# Nanobody variants against a bacterial phosphodiesterase

The nanobody covered a mostly helical surface of a 3',5'-cyclic-nucleotide phosphodiesterase from Pseudomonadota. Tyrosines and aliphatic side chains lay there beside glutamates and lysines, with loops at the margins. All structures and binding effects described here were computed rather than measured, and they may be mistaken.

Target sequence: MKRLFTAMASAALFAAAGSAMAQEEYNTVPAGDAQYRQCLTRVNNLYTGGDERSPIRGQNKAQAYCTCLWNETPEDFKGNLSKFADSERGKKLDRICTKYSAWD

Starting nanobody: QLQLVESGGGLVQPGGSLRLSCEASGSNAIIHLMAWYRQAPGKQRELVAWITYGGVIKYADSVKGRFTISRDNAKNTVYLQMNSLRPEDTAIYYCAALTFLEGITEDHWGKGTPVTVSS

Predicted starting complex, target first:
Amino acid sequence: MKRLFTAMASAALFAAAGSAMAQEEYNTVPAGDAQYRQCLTRVNNLYTGGDERSPIRGQNKAQAYCTCLWNETPEDFKGNLSKFADSERGKKLDRICTKYSAWD
Amino acid sequence: QLQLVESGGGLVQPGGSLRLSCEASGSNAIIHLMAWYRQAPGKQRELVAWITYGGVIKYADSVKGRFTISRDNAKNTVYLQMNSLRPEDTAIYYCAALTFLEGITEDHWGKGTPVTVSS
């Protein structure tokens, strides 16, 4: 007897409701976040392949890259996350988030 | 598999201090996030503090200025220095880690270390 995957839906519901899972918190950016949207715009203007599937469920490469930057960039930084990643301070984050998104 | 082992919990008086440690072992994965969560009896598990691989830190408002998270990436260890402890800080403290390896993200949880703040 097979139960339909409301179990997977249940796990997603828990994550949506509670922030109890680290990957859900790390991979969730408010959709209206200005820095996230500006990052998406800039990387898609500068690079190709951002619409390709990433290793991160439900995210393309641009989304995974900018979500990683959003979580890794200091909270008091107000500028474009992609510009921060191009700077000397952000070079390490660029490497980490390029790998996280698998954006070669 | 990544294993997380917490230590440093115990009984302490209000105003006291404790230092929690959590060591990750058993994987070569990059640990993108190391975090402390806590759960008091009858309450939901809540984030206390987190620190990313890049060293970016977030605290719950209730612990800002009293708790300090730090991370040693070479040892895959995260620390939580808890100062000015209050009875409402009583909880089981859990270490958590987000790993990424070969296209797979995974959450890992320690077994928890109890902290009791009582007169």

Each mutant was made from the running best, initially the starting nanobody, and compared with it. All replacements were in the binder.

## The CDR3 and CDR2 contacts

The first mutant, F100->L, changed a CDR3 ring that rested against target P55 and Y100. Predicted binding was essentially unchanged, and the replacement was not kept. Leucine reached the same residues, suggesting that this contact did not require an aromatic ring.

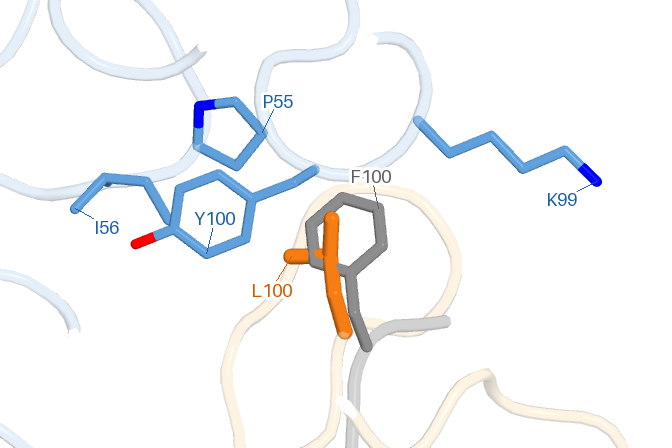
F100->L is shown near target P55, I56, K99 and Y100, with the old side chain gray, the new one orange and target residues blue. Throughout, dashed lines are the polar contacts of just the one model drawn; a bond that most other predictions lack is treated as absent in the text.

T52->D + F100->M altered that ring together with a CDR2 threonine hydrogen-bonded to target E72. The calculation strongly disfavored the pair and could not place it reliably. An aspartate beside E72 could repel it, although neither replacement was tested alone.

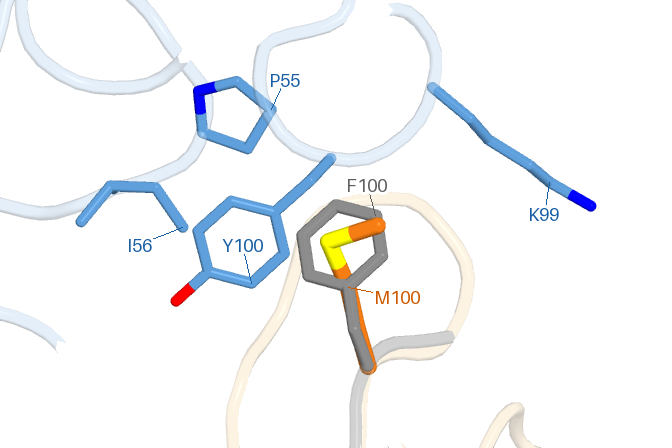
F100->M is overlaid on the earlier design's pose, beside target P55, I56, K99 and Y100.

T52->I changed only the threonine that bonded to target E72. This mutant was expected to be a much weaker binder, and its pose was uncertain. Isoleucine is branched like threonine but larger and without a hydroxyl, so a lost hydrogen bond or crowding may have been responsible.

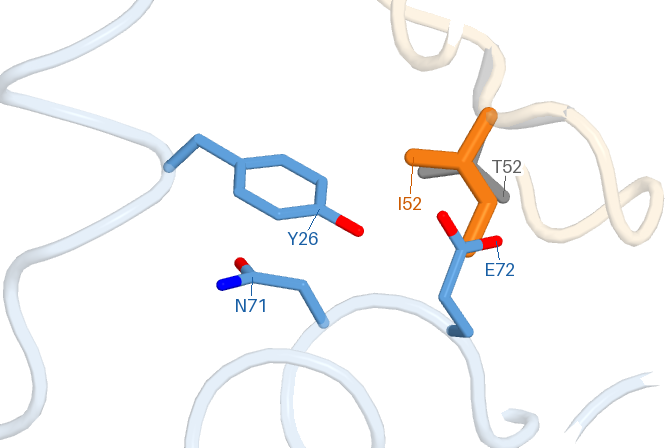
T52->I is superimposed on the earlier pose with target Y26, N71 and E72.

Next door, Y53->P removed a ring lying against target K92 and I96. Predicted binding was sharply reduced, with no dependable model of the complex. Proline probably could not cover the same helical surface, and its constrained backbone, which lacks an amide hydrogen, may also have disturbed CDR2.

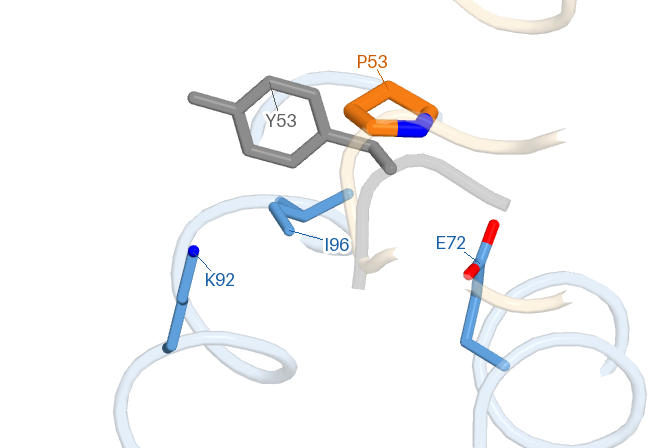
Y53->P appears with target E72, K92 and I96.

## CDR1 and the surrounding loops

L33->D + T52->V replaced a CDR1 leucine touching target A22 and Y26, along with the threonine bonded to target E72. The combination was predicted to be very harmful and gave no trustworthy pose. Either change could have mattered, since aspartate brought charge to a nonpolar contact and valine kept threonine's shape without its hydroxyl.

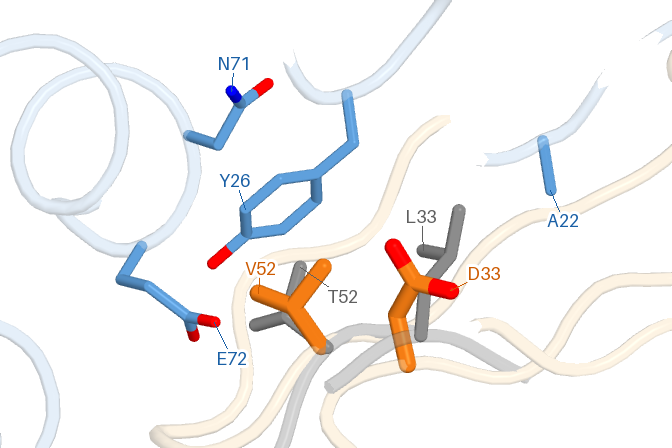
L33->D + T52->V is laid onto the earlier pose, near target A22, Y26, N71 and E72.

K58->S shortened a CDR2 lysine that had no consistent contact with the target. It was heavily disfavored by the calculation, and the binding arrangement was unresolved. The contacts did not explain this result.

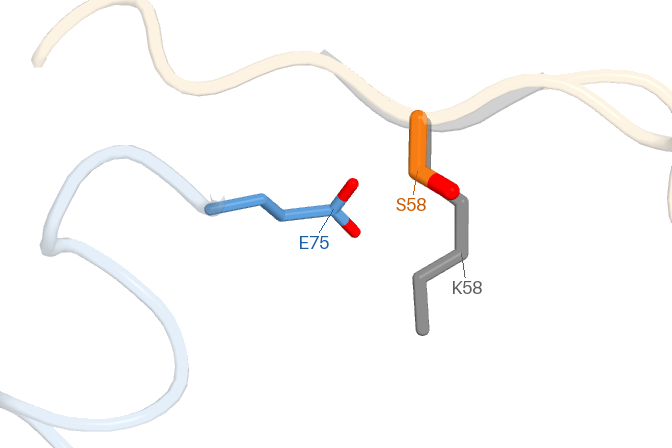
K58->S is overlaid on the earlier pose with target E75.

In L33->N + G103->D, the leucine had met target A22 and Y26, while the CDR3 glycine had only grazed target P55. Predicted binding was reduced. No reliable contacts could be assigned, but a more polar residue at 33 or lost flexibility at 103 could have contributed.

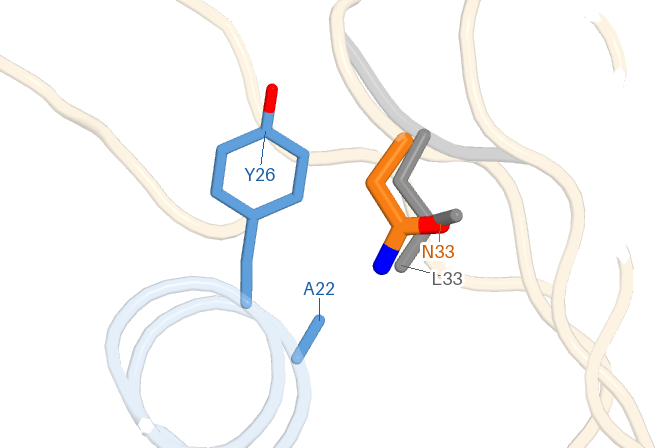
L33->N is shown beside target A22 and Y26.

H32->R + G54->V involved a CDR1 histidine that hydrogen-bonded to target Y26 and lay against Y26 and Y100, and a CDR2 glycine whose backbone bonded to target E72. The mutant was expected to be a far weaker binder, leaving the starting nanobody as the running best. Its placement was uncertain. A long charged side chain may have fitted poorly by the tyrosines, or valine may have strained the backbone near E72.

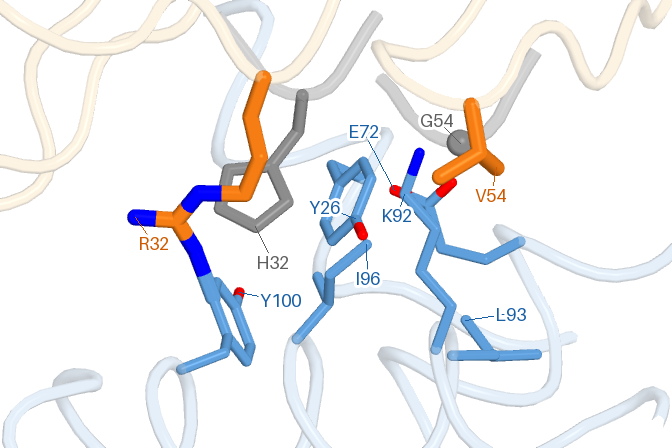
H32->R + G54->V appears among target Y26, E72, K92, L93, I96 and Y100.

## Binder position 56 and the target's loops

V56->Y + D107->I changed a CDR2 valine touching target E72 and T73 and a CDR3 aspartate touching target M21 and Q23. The pair was predicted to be harmless but offered no gain and was not kept. The tyrosine met target N71 and E75, and the isoleucine met target S19 and A22. Binder T52 gained contact with target N71, while binder T105 left target Y100 and traded its hydrogen bond to Q23 for simple contact. These shifts may have balanced out.

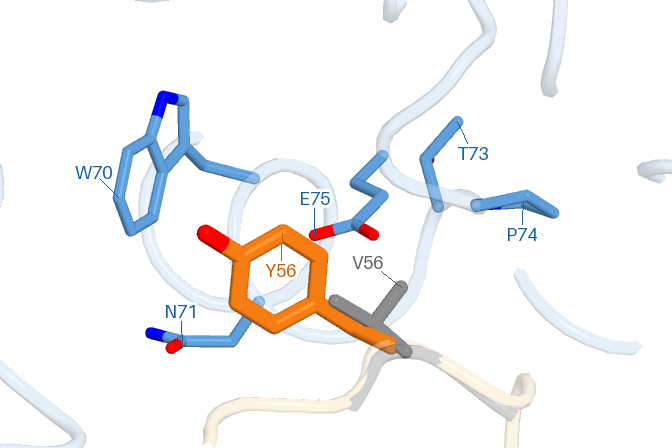
V56->Y is shown with target W70, N71, T73, P74 and E75, the old binder laid onto the new pose.

H32->F + V56->K replaced the histidine beside target Y26 and Y100 and the valine beside target E72 and T73. Predicted binding was greatly improved, and this mutant became the running best. F32 gave up the hydrogen bond but touched target I96 as well as both tyrosines. K56 bonded to the backbone of target W70 and lay along W70, N71 and E75. Binder I30 and T52 reached target I96 and N71, respectively, while binder T105 lost target Y100. A nonpolar ring plausibly suited the tyrosine patch, and a flexible amine the acidic edge, but their contributions were not separated.

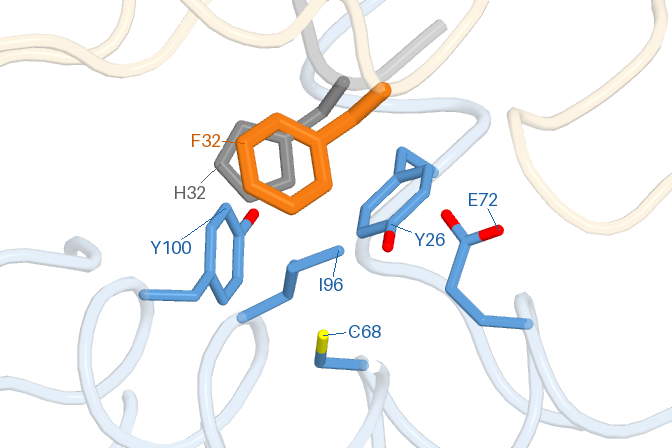
H32->F appears with target Y26, C68, E72, I96 and Y100.

K56->W + D107->T exchanged that new lysine and the aspartate, which now touched target A20 and A22 and bonded to the backbone of M21, A22 and Q23. The calculation strongly disfavored this mutant. Tryptophan still touched target W70 and E75 but lacked the backbone bond and the N71 contact. Threonine bonded to the backbone of target S19 and Q23. Lost polar contacts at either site could have been costly.

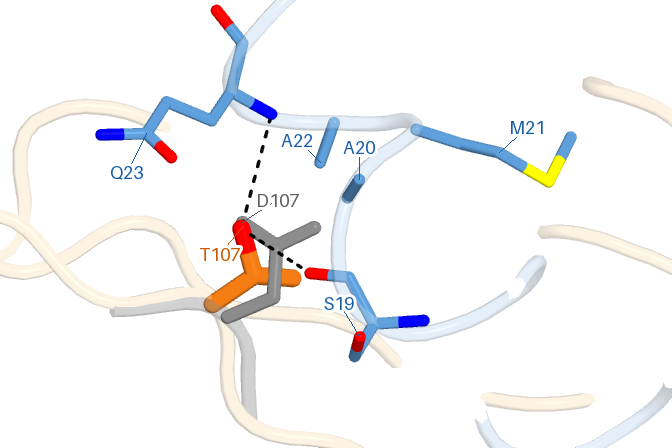
D107->T is shown along target S19 through Q23.

## Around target A22 and Y26

L33->Y enlarged the leucine resting on target A22 and Y26. The replacement was predicted to be harmful. Tyrosine kept both contacts and added hydrogen bonds to the backbone of target A22 and Q23, while binder Y37 and T105 also gained contacts. However, binder F100 lost target P55, and binder D107 lost its bond to target A22. The larger ring may have displaced CDR3 enough to outweigh the additions.

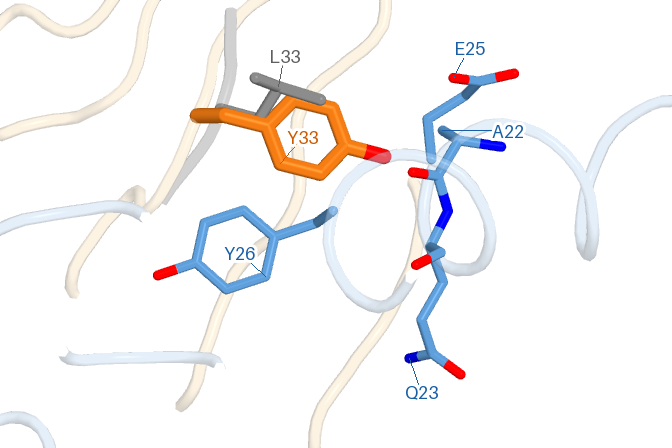
L33->Y appears beside target A22, Q23, E25 and Y26.

D107->T, on its own, replaced the aspartate bonded to the target backbone from M21 to Q23. Predicted binding was about the same, so aspartate stayed. Threonine merely touched target A22, and binder F32 gained contact with target C68. The aspartate's bonds therefore seemed dispensable, pointing to K56->W, alone or in combination, as the likely problem in the earlier pair.

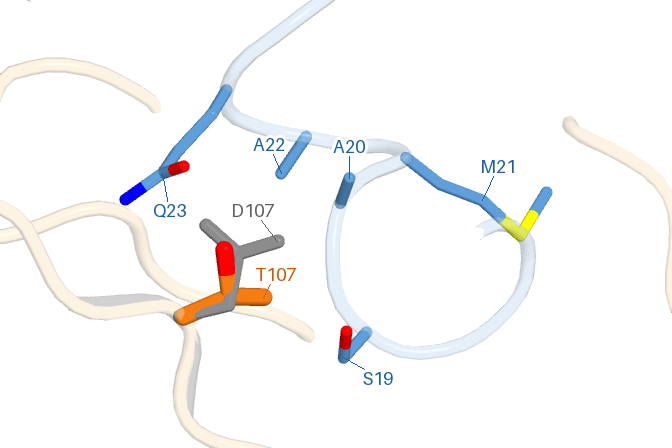
D107->T is drawn with target S19, A20, M21, A22 and Q23.

## CDR2 and the target glutamates

G54->Q added a side chain where the glycine backbone bonded to target E72. The result was expected to be a weaker binder. Glutamine preserved that bond and also leaned against E72, so lost contacts were no explanation. A backbone shape best suited to glycine would fit both this result and the earlier mutant containing G54->V.

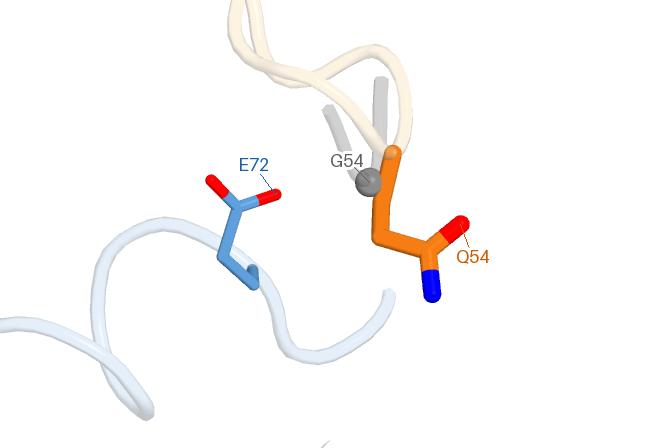
G54->Q is shown next to target E72.

K58->H replaced a lysine that, in this running best, formed a salt bridge with target E25. The calculation favored the mutant, which became the running best. Histidine made no lasting target contact, but binder framework residue Y37 gained a hydrogen bond to the backbone of target M21. The benefit was probably indirect. Simply removing the charge seemed insufficient, given how poorly serine had fared in the starting nanobody.

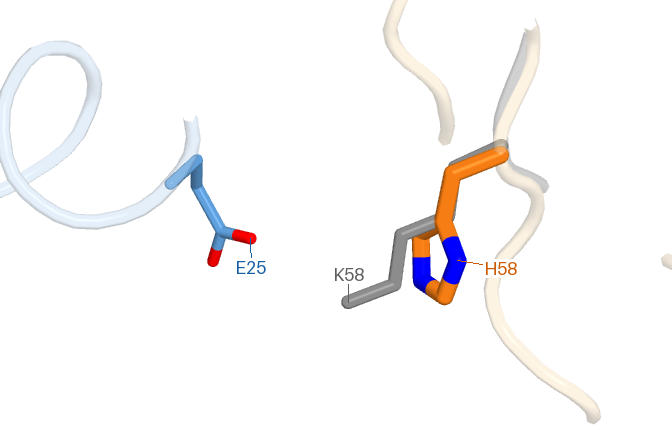
K58->H appears with target E25.

## The target's tyrosine patch

F32->L + F100->L exchanged a CDR1 ring touching target Y26, I96 and Y100 and a CDR3 ring touching target P55, I56, K99 and Y100. Together they were predicted to be helpful, and both were kept. L32 retained the two tyrosines, L100 retained only target Y100, and binder T105 regained its contact with that residue. Binder L33, T52 and D107 lost interactions with target A22, Y26 and A20, respectively. The smaller side chains may have fitted more comfortably, though the contacts did not clearly explain the gain. F100->L alone had been neutral, but in a different background, so credit remained uncertain.

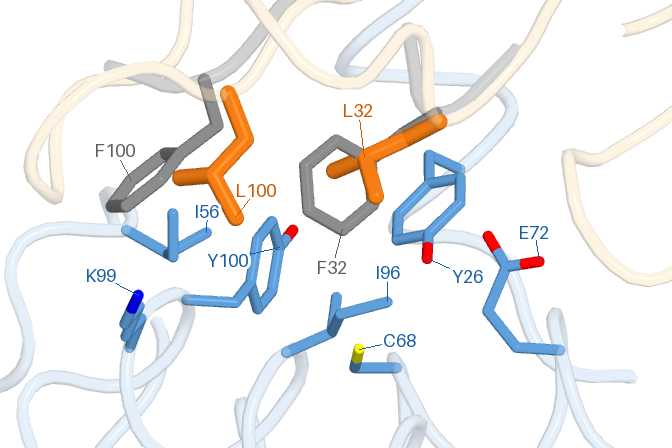
F32->L + F100->L is shown among target Y26, I56, C68, E72, I96, K99 and Y100.

## The whole interface

The best design overall carried H32->L + V56->K + K58->H + F100->L. It was expected to be a much stronger binder than the start, and its interface was modelled with confidence.

Final nanobody: QLQLVESGGGLVQPGGSLRLSCEASGSNAIILLMAWYRQAPGKQRELVAWITYGGKIHYADSVKGRFTISRDNAKNTVYLQMNSLRPEDTAIYYCAALTLLEGITEDHWGKGTPVTVSS

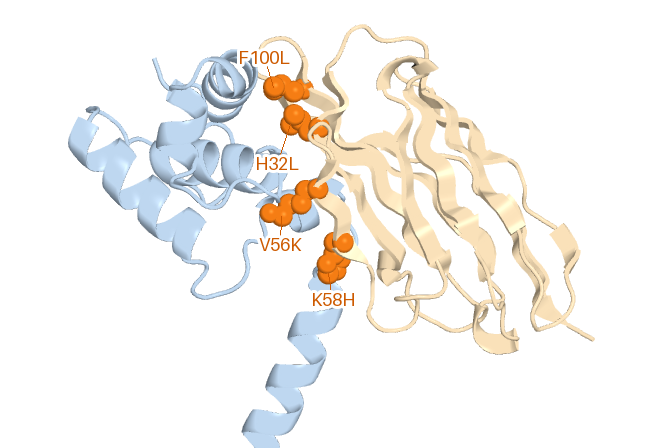
The final complex is shown with the target pale blue, the binder pale orange and side chains that differ from the start as orange spheres.

The predictions favored nonpolar side chains of moderate size against target Y26 and Y100, with leucine at binder positions 32, 33 and 100. Phenylalanine also served at 32 and 100. Tyrosine at 33 was disfavored, as were paired replacements that put aspartate or asparagine there or arginine at 32.

Around target E72, the calculation preferred an intact binder T52, Y53 and G54: a small hydroxyl-bearing residue, a ring reaching target K92 and I96, and a glycine offering its backbone. Every mutant altering this stretch was disfavored. Nearby, the preferred designs had lysine at binder 56, reaching the backbone of target W70, whereas tryptophan appeared best avoided. At binder 58, histidine was favored and serine disfavored, for unclear reasons. Binder 107 tolerated threonine despite losing hydrogen bonds, so for this target the predictions seemed to reward a good fit at the tyrosine patch and E72 more than added contacts at the margins.